Scientist: The target is an ArsR family transcriptional regulator from Acetobacteraceae: MKTHITEERRWRILSFLADASGRSLNEDVLLLCFRELGFPTDVVELRHDLDHLERHGCVKLIDYRLEMGRHLFVVRLTAGGLQTWRCERPVSGVAGRKPL

The starting nanobody, numbered sequentially along its chain, is: QVQLQESGGGLVQAGGSLRLSCAASGRTSSVKSTGWFRQAPGKEREFVTAIFSKVGITNYADSVKGRFTISRDNAKNTAYLQMNSLKPEDTAVYYCAGRGDAISSNPGYYDYWGQGTQVTVSS

Co-folded model of the target and the binder:
């Protein structure tokens, strides 16, 4: 059950990216997407999911180092991530369902 | 139940501008994203643009990028389509559509539809 929710959340990250112009979103926008759909998550969970997705070639994390030690993380969907979203490239820990 | 009502269509000369509105009524909290689709005679309905209302994520068909802008007034539950630099090829019936999820370019994912408004662009 918790594993299924985590897998679905990771698929949802790919879905938000796939449908956005430019196929990239910053981290705080992803958090807002989840909140708006009634699917709350925190930054720790999101960063764990993003690290998993990056290790498996689904996204690229771009770290814009800002002043005063702050970071802006931009998440870009890769071709592999698009394939995973379409169920053409299975990835462990990501839900295996096609977009409707 | 959600009702969508388009307005603002009409006849305009090439190079002109129009602003379409899509007012939502009923159970408006069920609508998270609003899309605009268009259908010209003899053609299939095509994606124009969509907005994930409160988040502000947008997407645009390549044919309208830089000319059309989607926006939303959340207090009025109304989405707007600002159409600039209009071309005869933009002539179509424009439909607004709503769904309870993030945006999509696929009309089959939208649950609520307006009746359409005619936009005609003359040479």
């Amino acid at each position: 059950m918790k594993t299924h929710i985590t897998e679905e959340r990771r698929w949802r990250i790919l879905s938000f990216l796939a449908d956005a112009s430019g196929r990239s979103l910053n981290e705080d926008v992803l958090l807002l997407c989840f909140r708006e759909l009634g699917f709350p998550t925190d930054v720790v969970e999101l960063r764990h999911d993003l690290d998993h997705l990056e290790r498996h070639g689904c996204v690229k994390l771009i770290d814009y180092r800002l002043e005063m030690g702050r970071h802006l993380f931009v998440v870009r969907l890769t071709a592999g991530g698009l394939q995973t979203w379409r169920c053409e490239r299975p990835v462990s820990g990501v839900a295996g369902r096609k977009p409707l | 139940q959600v009702q969508l009502q388009e307005s603002g269509g009409g006849l305009v000369q090439a190079g002109g501008s129009l602003r379409l509105s899509c007012a939502a009524s009923g159970r408006t909290s069920s609508v998270k994203s609003t899309g605009w689709f268009r259908q010209a005679p003899g053609k299939e309905r095509e994606f124009v643009t969509a907005i994930f209302s409160k988040v502000g994520i947008t997407n645009y068909a390549d044919s309208v990028k830089g000319r059309f802008t989607i926006s939303r007034d959340n207090a009025k539950n109304t989405a707007y389509l600002q159409m600039n630099s209009l071309k005869p090829e933009d002539t179509a019936v424009y439909y607004c559509a709503g769904r309870g999820d993030a945006i999509s370019s696929n009309p089959g994912y939208y649950d609520y539809w307006g009746q359409g408004t005619q936009v005609t662009v003359s040479s």

All structures and binding effects here are computed, not measured.

Consider lysine in place of Gly100, in the nanobody's CDR3. Does it raise, lower or preserve predicted binding?

Colleague: It roughly preserves it. Glycine only grazes the target's Leu37, and lysine does no more, finding no partner for its charge. The starting design remains the current lead.

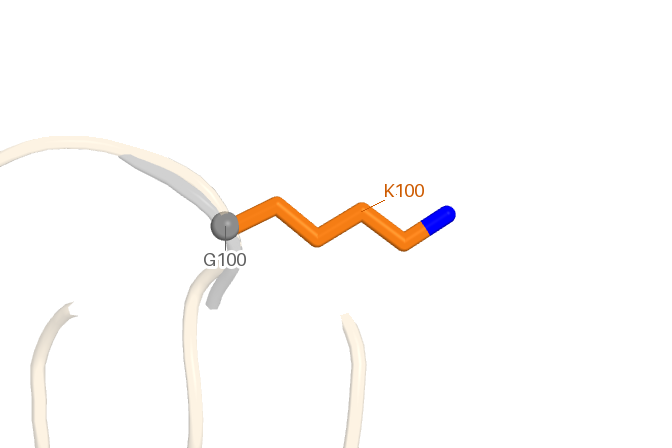
Lysine in place of Gly100, with no target residue near enough to draw; close-ups show old side chains gray, new ones orange and target residues blue. Throughout, dashed lines are the polar contacts of just the one model drawn; the text counts only contacts that most of the models share.

Scientist: How does predicted affinity change with tyrosine in place of Val55 in CDR2, plus glutamine for Ala102, proline for Ile103 and valine for Tyr109 in CDR3?

Colleague: It falls. Tyr55 trades valine's packing on the target's Leu32 and Cys33 for contact with Arg35. Gln102 adds hydrogen bonds to the target's Arg12, Ser15 and Asp19, but Pro103 loosens its hold on Asp19. The pose shifts, and the binder's Lys32 loses its salt bridge to the target's Glu36. The new bonds apparently don't cover those losses.

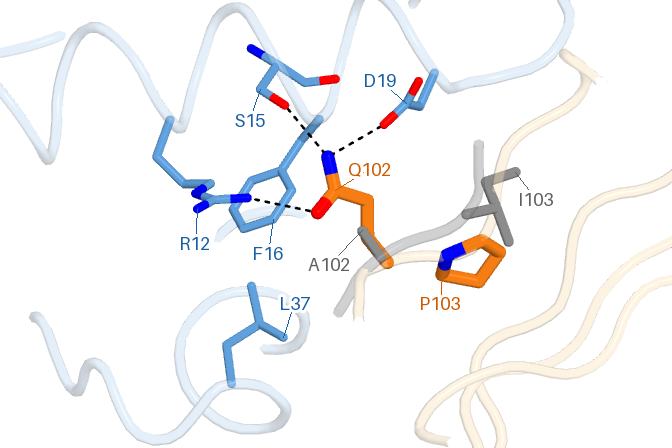
Glutamine at 102 and proline at 103, with target Arg12, Ser15, Phe16 and Asp19.

Scientist: Is a mutant with proline in place of Phe52, arginine for Asn59, serine for Asp101 and phenylalanine for Tyr109 predicted to be affinity-enhancing, affinity-reducing or affinity-neutral?

Colleague: Strongly affinity-reducing, with no reliable binding pose. In the current lead, Phe52 of CDR2 rests on the target's Cys33, Glu36 and Leu37, Asn59 hydrogen-bonds to Asp19 and Ser21, and Asp101 forms a salt bridge with Arg12. All are replaced together, so no single mutation can be blamed.

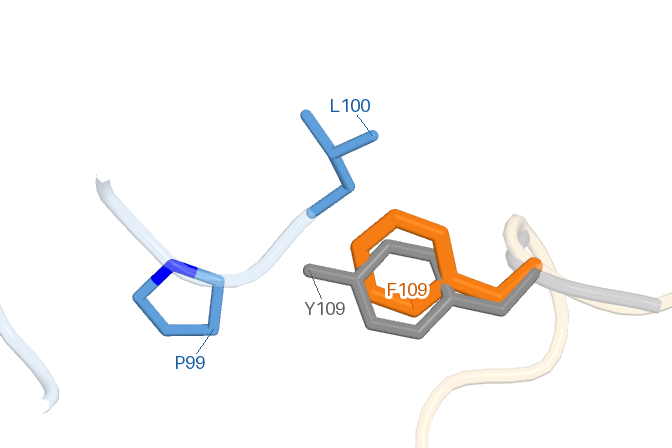
Phenylalanine in place of Tyr109, laid onto the earlier pose near target Pro99 and Leu100.

Scientist: Does valine in place of Ile57, in CDR2, make this a weaker binder?

Colleague: Not weaker; it is predicted to be stronger. Isoleucine packs against the target's Ala20, Leu25 and Val29. Valine, a carbon shorter, keeps Ala20 and Leu25 and lets go of Val29. That loss doesn't explain a gain, though the smaller side chain may sit more comfortably. This mutant becomes the current lead.

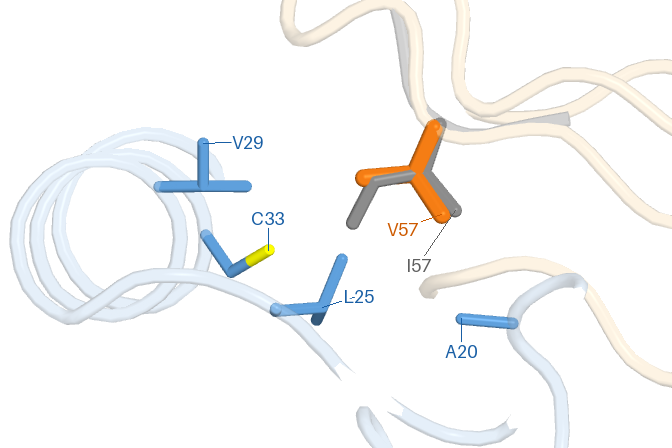
Valine in place of Ile57, beside target Ala20, Leu25 and Val29.

Scientist: If we introduce arginine in place of Lys54, in CDR2, should we expect improvement?

Colleague: No, expect a steep decline. Lysine lies against the target's Glu36, whereas the mutant has no dependable pose. The positive charge is retained, so arginine's broader tip may be the difficulty, but the contacts don't settle it.

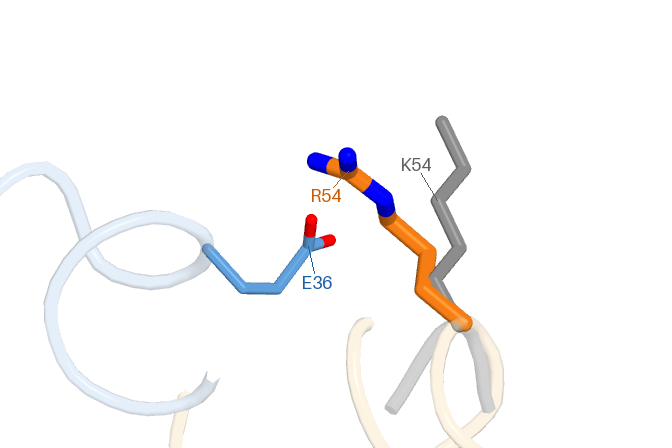
Arginine in place of Lys54, laid onto the earlier pose beside target Glu36.

Scientist: Take leucine in place of Val57. Does predicted binding go up, go down or stay put?

Colleague: It goes far down. Leucine keeps the target's Leu25 but loses Ala20, and the binder's Tyr109 picks up the target's Pro99. Valine and isoleucine both branch right next to the backbone, while leucine branches farther out, so shape seems to matter beyond hydrophobicity.

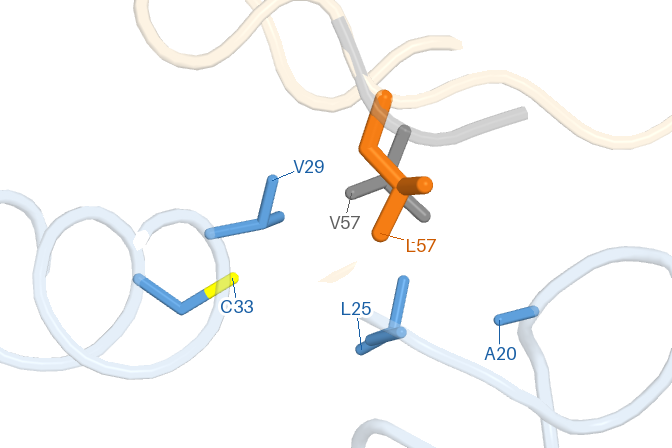
Leucine in place of Val57, with target Ala20, Leu25, Val29 and Cys33.

Scientist: Describe the predicted effect of glycine in place of Lys32 in CDR1, with leucine for Phe52, phenylalanine for Ala102 and valine for Tyr109.

Colleague: Affinity falls sharply, and the pose becomes uncertain. Lys32 holds the target's Glu36 through a salt bridge and a hydrogen bond to its backbone, which glycine has no side chain to make. The aromatic ring at 52 goes too, and Ala102's contact with the target's Phe16 is altered. Their separate effects can't be read from this mutant.

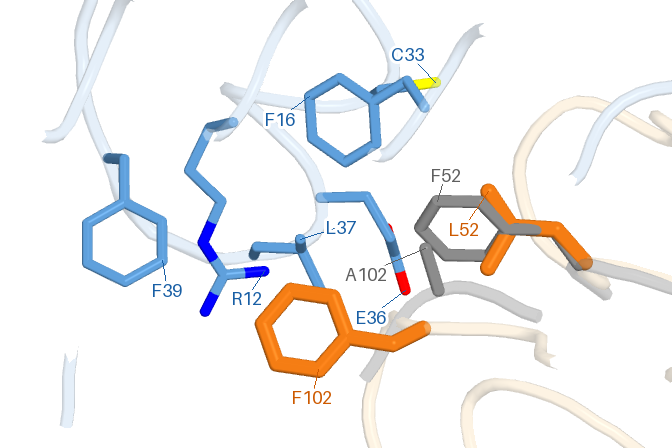
Phenylalanine at 102 and leucine at 52, laid onto the earlier pose near target Phe16, Cys33, Glu36 and Leu37.

Scientist: How would you categorise leucine in place of Thr58, in CDR2?

Colleague: Heavily affinity-reducing in the prediction, with no trustworthy pose. Thr58 hydrogen-bonds to the target's Ser21 through its backbone. Leucine has the same backbone atoms, so the effect may be indirect, with threonine helping to hold that stretch in shape.

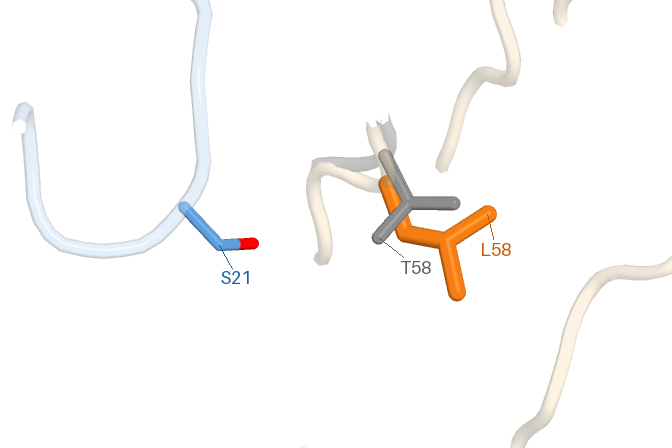
Leucine in place of Thr58, laid onto the earlier pose beside target Ser21.

Scientist: I wonder whether tyrosine in place of Asp101, in CDR3, weakens binding.

Colleague: Yes, it is predicted to be much weaker, and no convincing pose emerges. Aspartate pairs with the target's positively charged Arg12. Tyrosine is neutral and bulkier, so the lost salt bridge is a likely cause, perhaps with crowding.

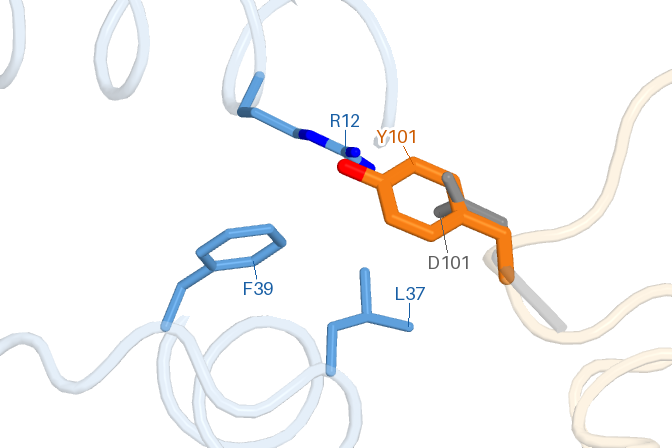
Tyrosine in place of Asp101, laid onto the earlier pose near target Arg12, Leu37 and Phe39.

Scientist: Should we expect a gain from threonine in place of Val57, lysine for Asn59, aspartate for Ser104 and tyrosine for Ser105?

Colleague: No, expect a large loss, with the pose unresolved. Threonine brings a hydroxyl to a hydrophobic contact, lysine removes the amide that bonds to the target's Asp19 and Ser21, and Asp104 could repel Asp19. Ser105, whose backbone bonds to Asp19, also gives way to a large ring. Any of these might contribute.

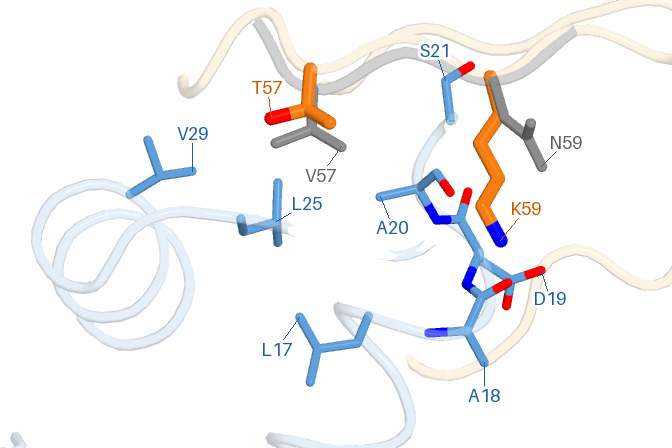
Lysine at 59 and threonine at 57, laid onto the earlier pose near target Asp19, Ala20, Ser21 and Leu25.

Scientist: Consider just glutamine in place of Ser105, in CDR3. Does it raise, lower or preserve predicted binding?

Colleague: It lowers it greatly, leaving no credible pose. Serine's hydrogen bond to the target's Asp19 comes from its backbone, which glutamine shares, so the contacts don't explain the drop.

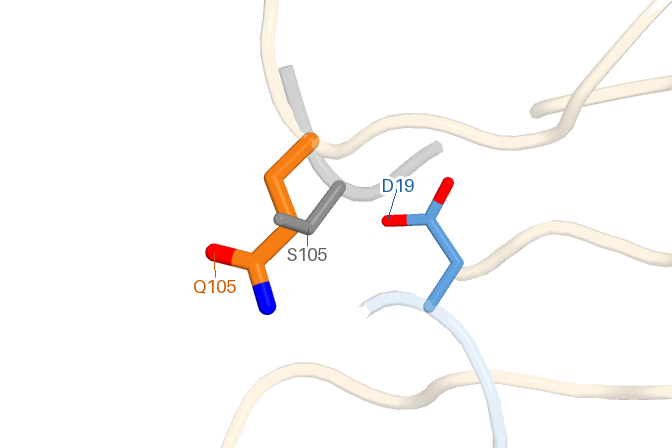
Glutamine in place of Ser105, beside target Asp19.

Scientist: What happens to predicted affinity with phenylalanine in place of Ala102 on its own?

Colleague: It rises. Alanine reaches only the target's Phe16, while the ring also packs on Asp19 and Cys33, probably filling space left empty before. This becomes the current lead. It also suggests that the earlier mutant containing Phe102 suffered from its other mutations, or from the combination.

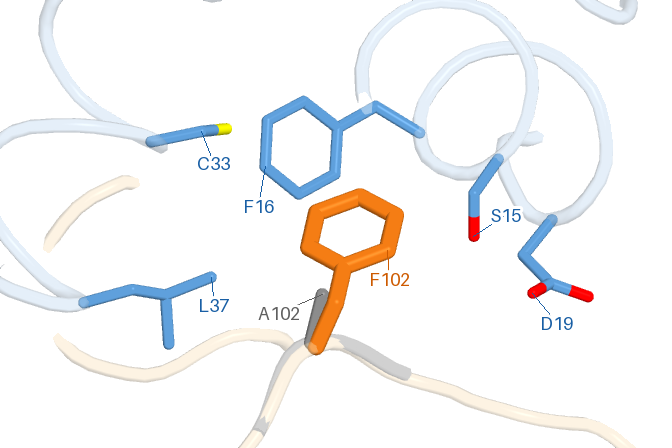
Phenylalanine in place of Ala102, with target Phe16, Asp19 and Cys33.

Scientist: Categorise tyrosine in place of Lys32, leucine for Phe52, tryptophan for Phe102 and tyrosine for Ser105: enhancing, reducing or neutral?

Colleague: Predicted to be strongly affinity-reducing, without a settled pose. The charge facing the target's Glu36 disappears, as does the ring on Cys33 and Leu37. Tryptophan might be too large for the space by the target's Phe16, but this mutant can't establish that.

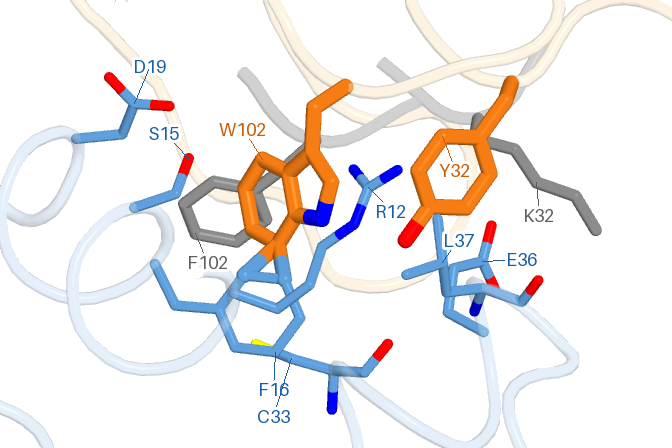
Tryptophan at 102 and tyrosine at 32, with target Phe16, Asp19, Cys33 and Glu36.

Scientist: Is the binder weaker with tyrosine in place of Phe52, alanine for Val57, glutamate for Gly100 and arginine for Tyr109?

Colleague: Yes, far weaker by prediction, and its placement is unclear. Tyr52 adds a hydroxyl to the ring that packs on the target's Cys33 and Leu37, and Ala57 offers less surface to Ala20 and Leu25. Arg109 puts positive charge where tyrosine brushes the target's Lys98. These are all plausible costs, none tested alone.

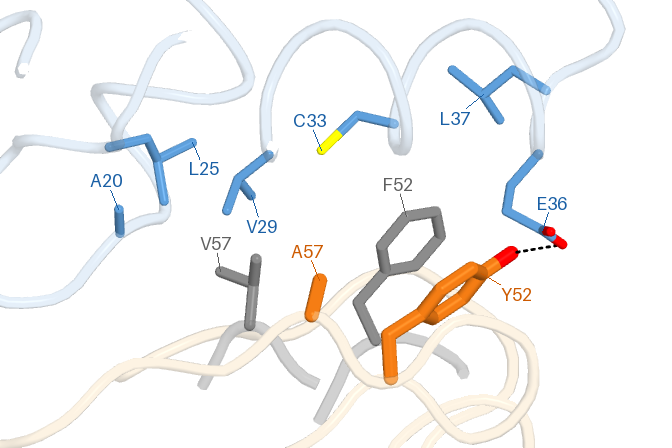
Tyrosine at 52 and alanine at 57, with target Ala20, Leu25, Cys33, Glu36 and Leu37.

Scientist: If we introduce leucine in place of Ser53 in CDR2, with tyrosine for Phe102, leucine for Ile103 and aspartate for Tyr109, should the binder improve?

Colleague: Yes, improvement is expected. Tyr102 keeps the ring's packing and adds a hydrogen bond to the backbone of the target's Phe16. Asp109 turns a glancing contact with the target's Lys98 into a salt bridge. Leu103 packs on Asp19 as isoleucine does, position 53 still makes no steady contact, and the binder's Asn59 loses its bond to the target's Ser21. The new polar contacts may explain the gain, though neither is isolated. All four mutations pass into the current lead.

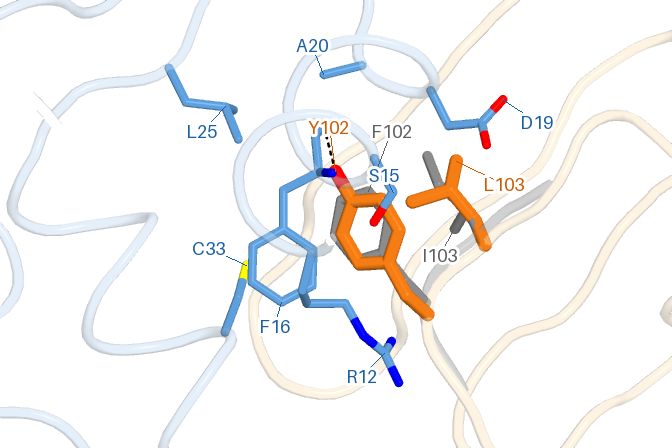
Tyrosine at 102 and leucine at 103, with target Phe16, Asp19 and Cys33.

Scientist: Does tyrosine in place of Val57 raise, lower or preserve predicted binding?

Colleague: It lowers it severely, and no firm pose remains. Valine fits against the target's Ala20 and Leu25, where a large ring probably lacks room. That agrees with a preference for compact side chains here.

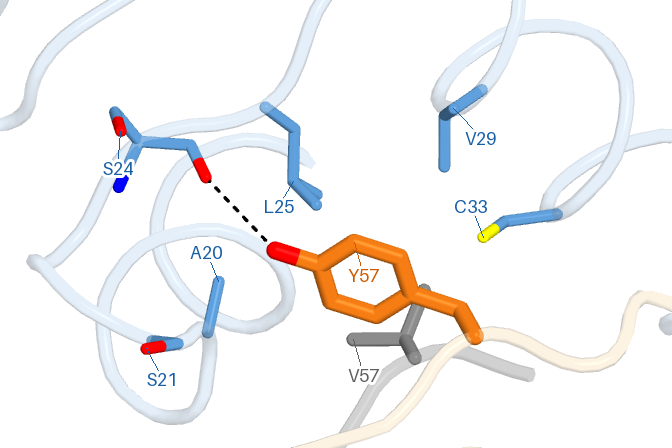
Tyrosine in place of Val57, with target Ala20, Ser21, Leu25 and Val29.

Scientist: Describe the change in predicted affinity with proline in place of Tyr102.

Colleague: It falls steeply, with the pose in doubt. Proline can't reproduce the ring's reach across the target's Phe16, Asp19 and Cys33, or its hydrogen bond. Since small alanine supports a pose here, proline's constraint on the loop may add to the cost.

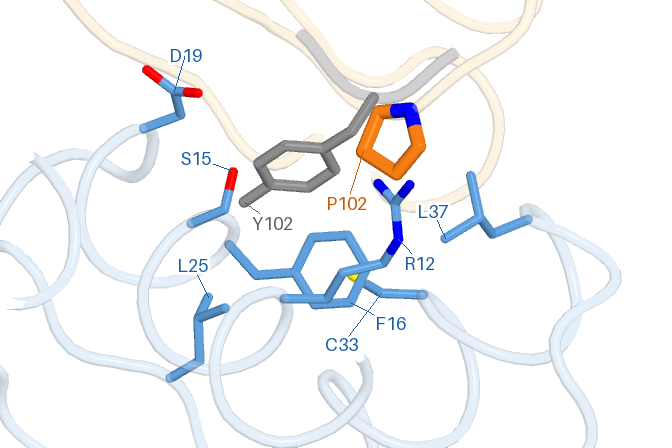
Proline in place of Tyr102, with target Phe16, Asp19 and Cys33.

Scientist: Which category does arginine in place of Phe52 belong in?

Colleague: Markedly affinity-reducing, as modelled, with no reliable pose. Arginine might seem a match for the target's Glu36, but phenylalanine also covers Cys33 and Leu37. A charged, flexible chain probably substitutes poorly on that nonpolar surface.

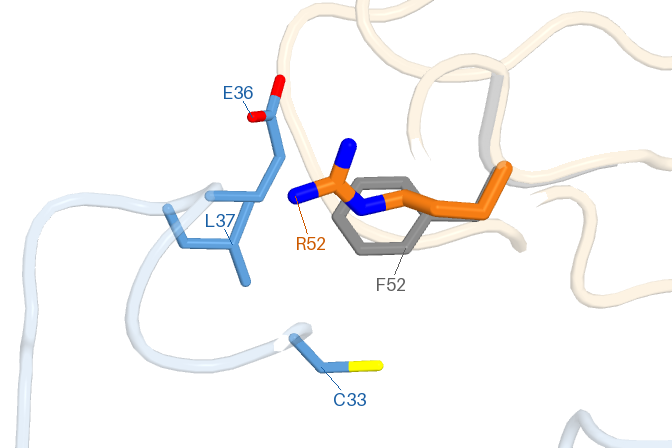
Arginine in place of Phe52, laid onto the earlier pose near target Cys33, Glu36 and Leu37.

Scientist: In the current lead, does glutamine in place of Ser105 make a weaker binder?

Colleague: Not weaker, just about equivalent in the prediction. Serine now only skims the target's Asp19, and glutamine hydrogen-bonds to it without clear benefit, so Ser105 stays. The same mutation is very costly in the earlier design, which suggests its effect depends on the surrounding residues.

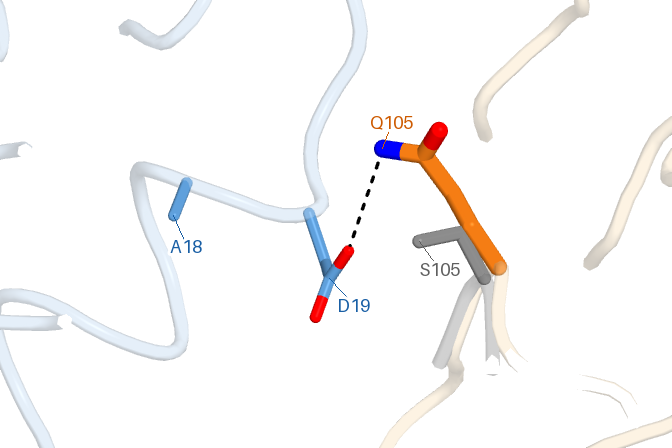
Glutamine in place of Ser105, with target Ala18 and Asp19.

Scientist: Which design is best overall?

Colleague: The current lead, carrying Leu53, Val57, Tyr102, Leu103 and Asp109. It is predicted to bind far better than the start, with a confidently modelled interface: QVQLQESGGGLVQAGGSLRLSCAASGRTSSVKSTGWFRQAPGKEREFVTAIFLKVGVTNYADSVKGRFTISRDNAKNTAYLQMNSLKPEDTAVYYCAGRGDYLSSNPGDYDYWGQGTQVTVSS

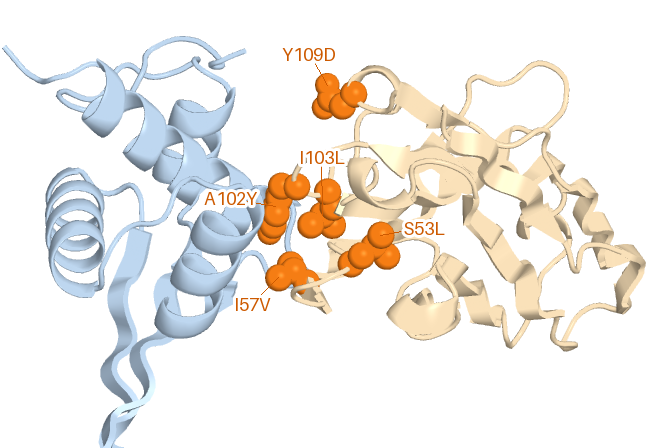
The final complex, with the target pale blue, the binder pale orange and side chains that differ from the start as orange spheres.

Scientist: What does this target want from a binder?

Colleague: The predictions favor close packing on its helices, supported by matched charges. That means phenylalanine at binder position 52 on the target's Cys33 and Leu37, Val55 on Leu32 and Cys33, and compact valine at 57 on Ala20 and Leu25. Position 102 suits a phenylalanine or tyrosine ring against the target's Phe16, Asp19 and Cys33.

Around those, they favor the binder's Lys32 and Lys54 at Glu36, Asp101 at Arg12 and, more tentatively, Asp109 at Lys98. Thr58 keeps its backbone bond to the target's Ser21, while Asn59 and Leu103 rest on Asp19.

They disfavor arginine at 52 or 54, leucine or tyrosine at 57, leucine at 58, tyrosine at 101 and proline at 102. Even conservative swaps can be costly, and extra hydrogen bonds alone don't guarantee better predicted binding.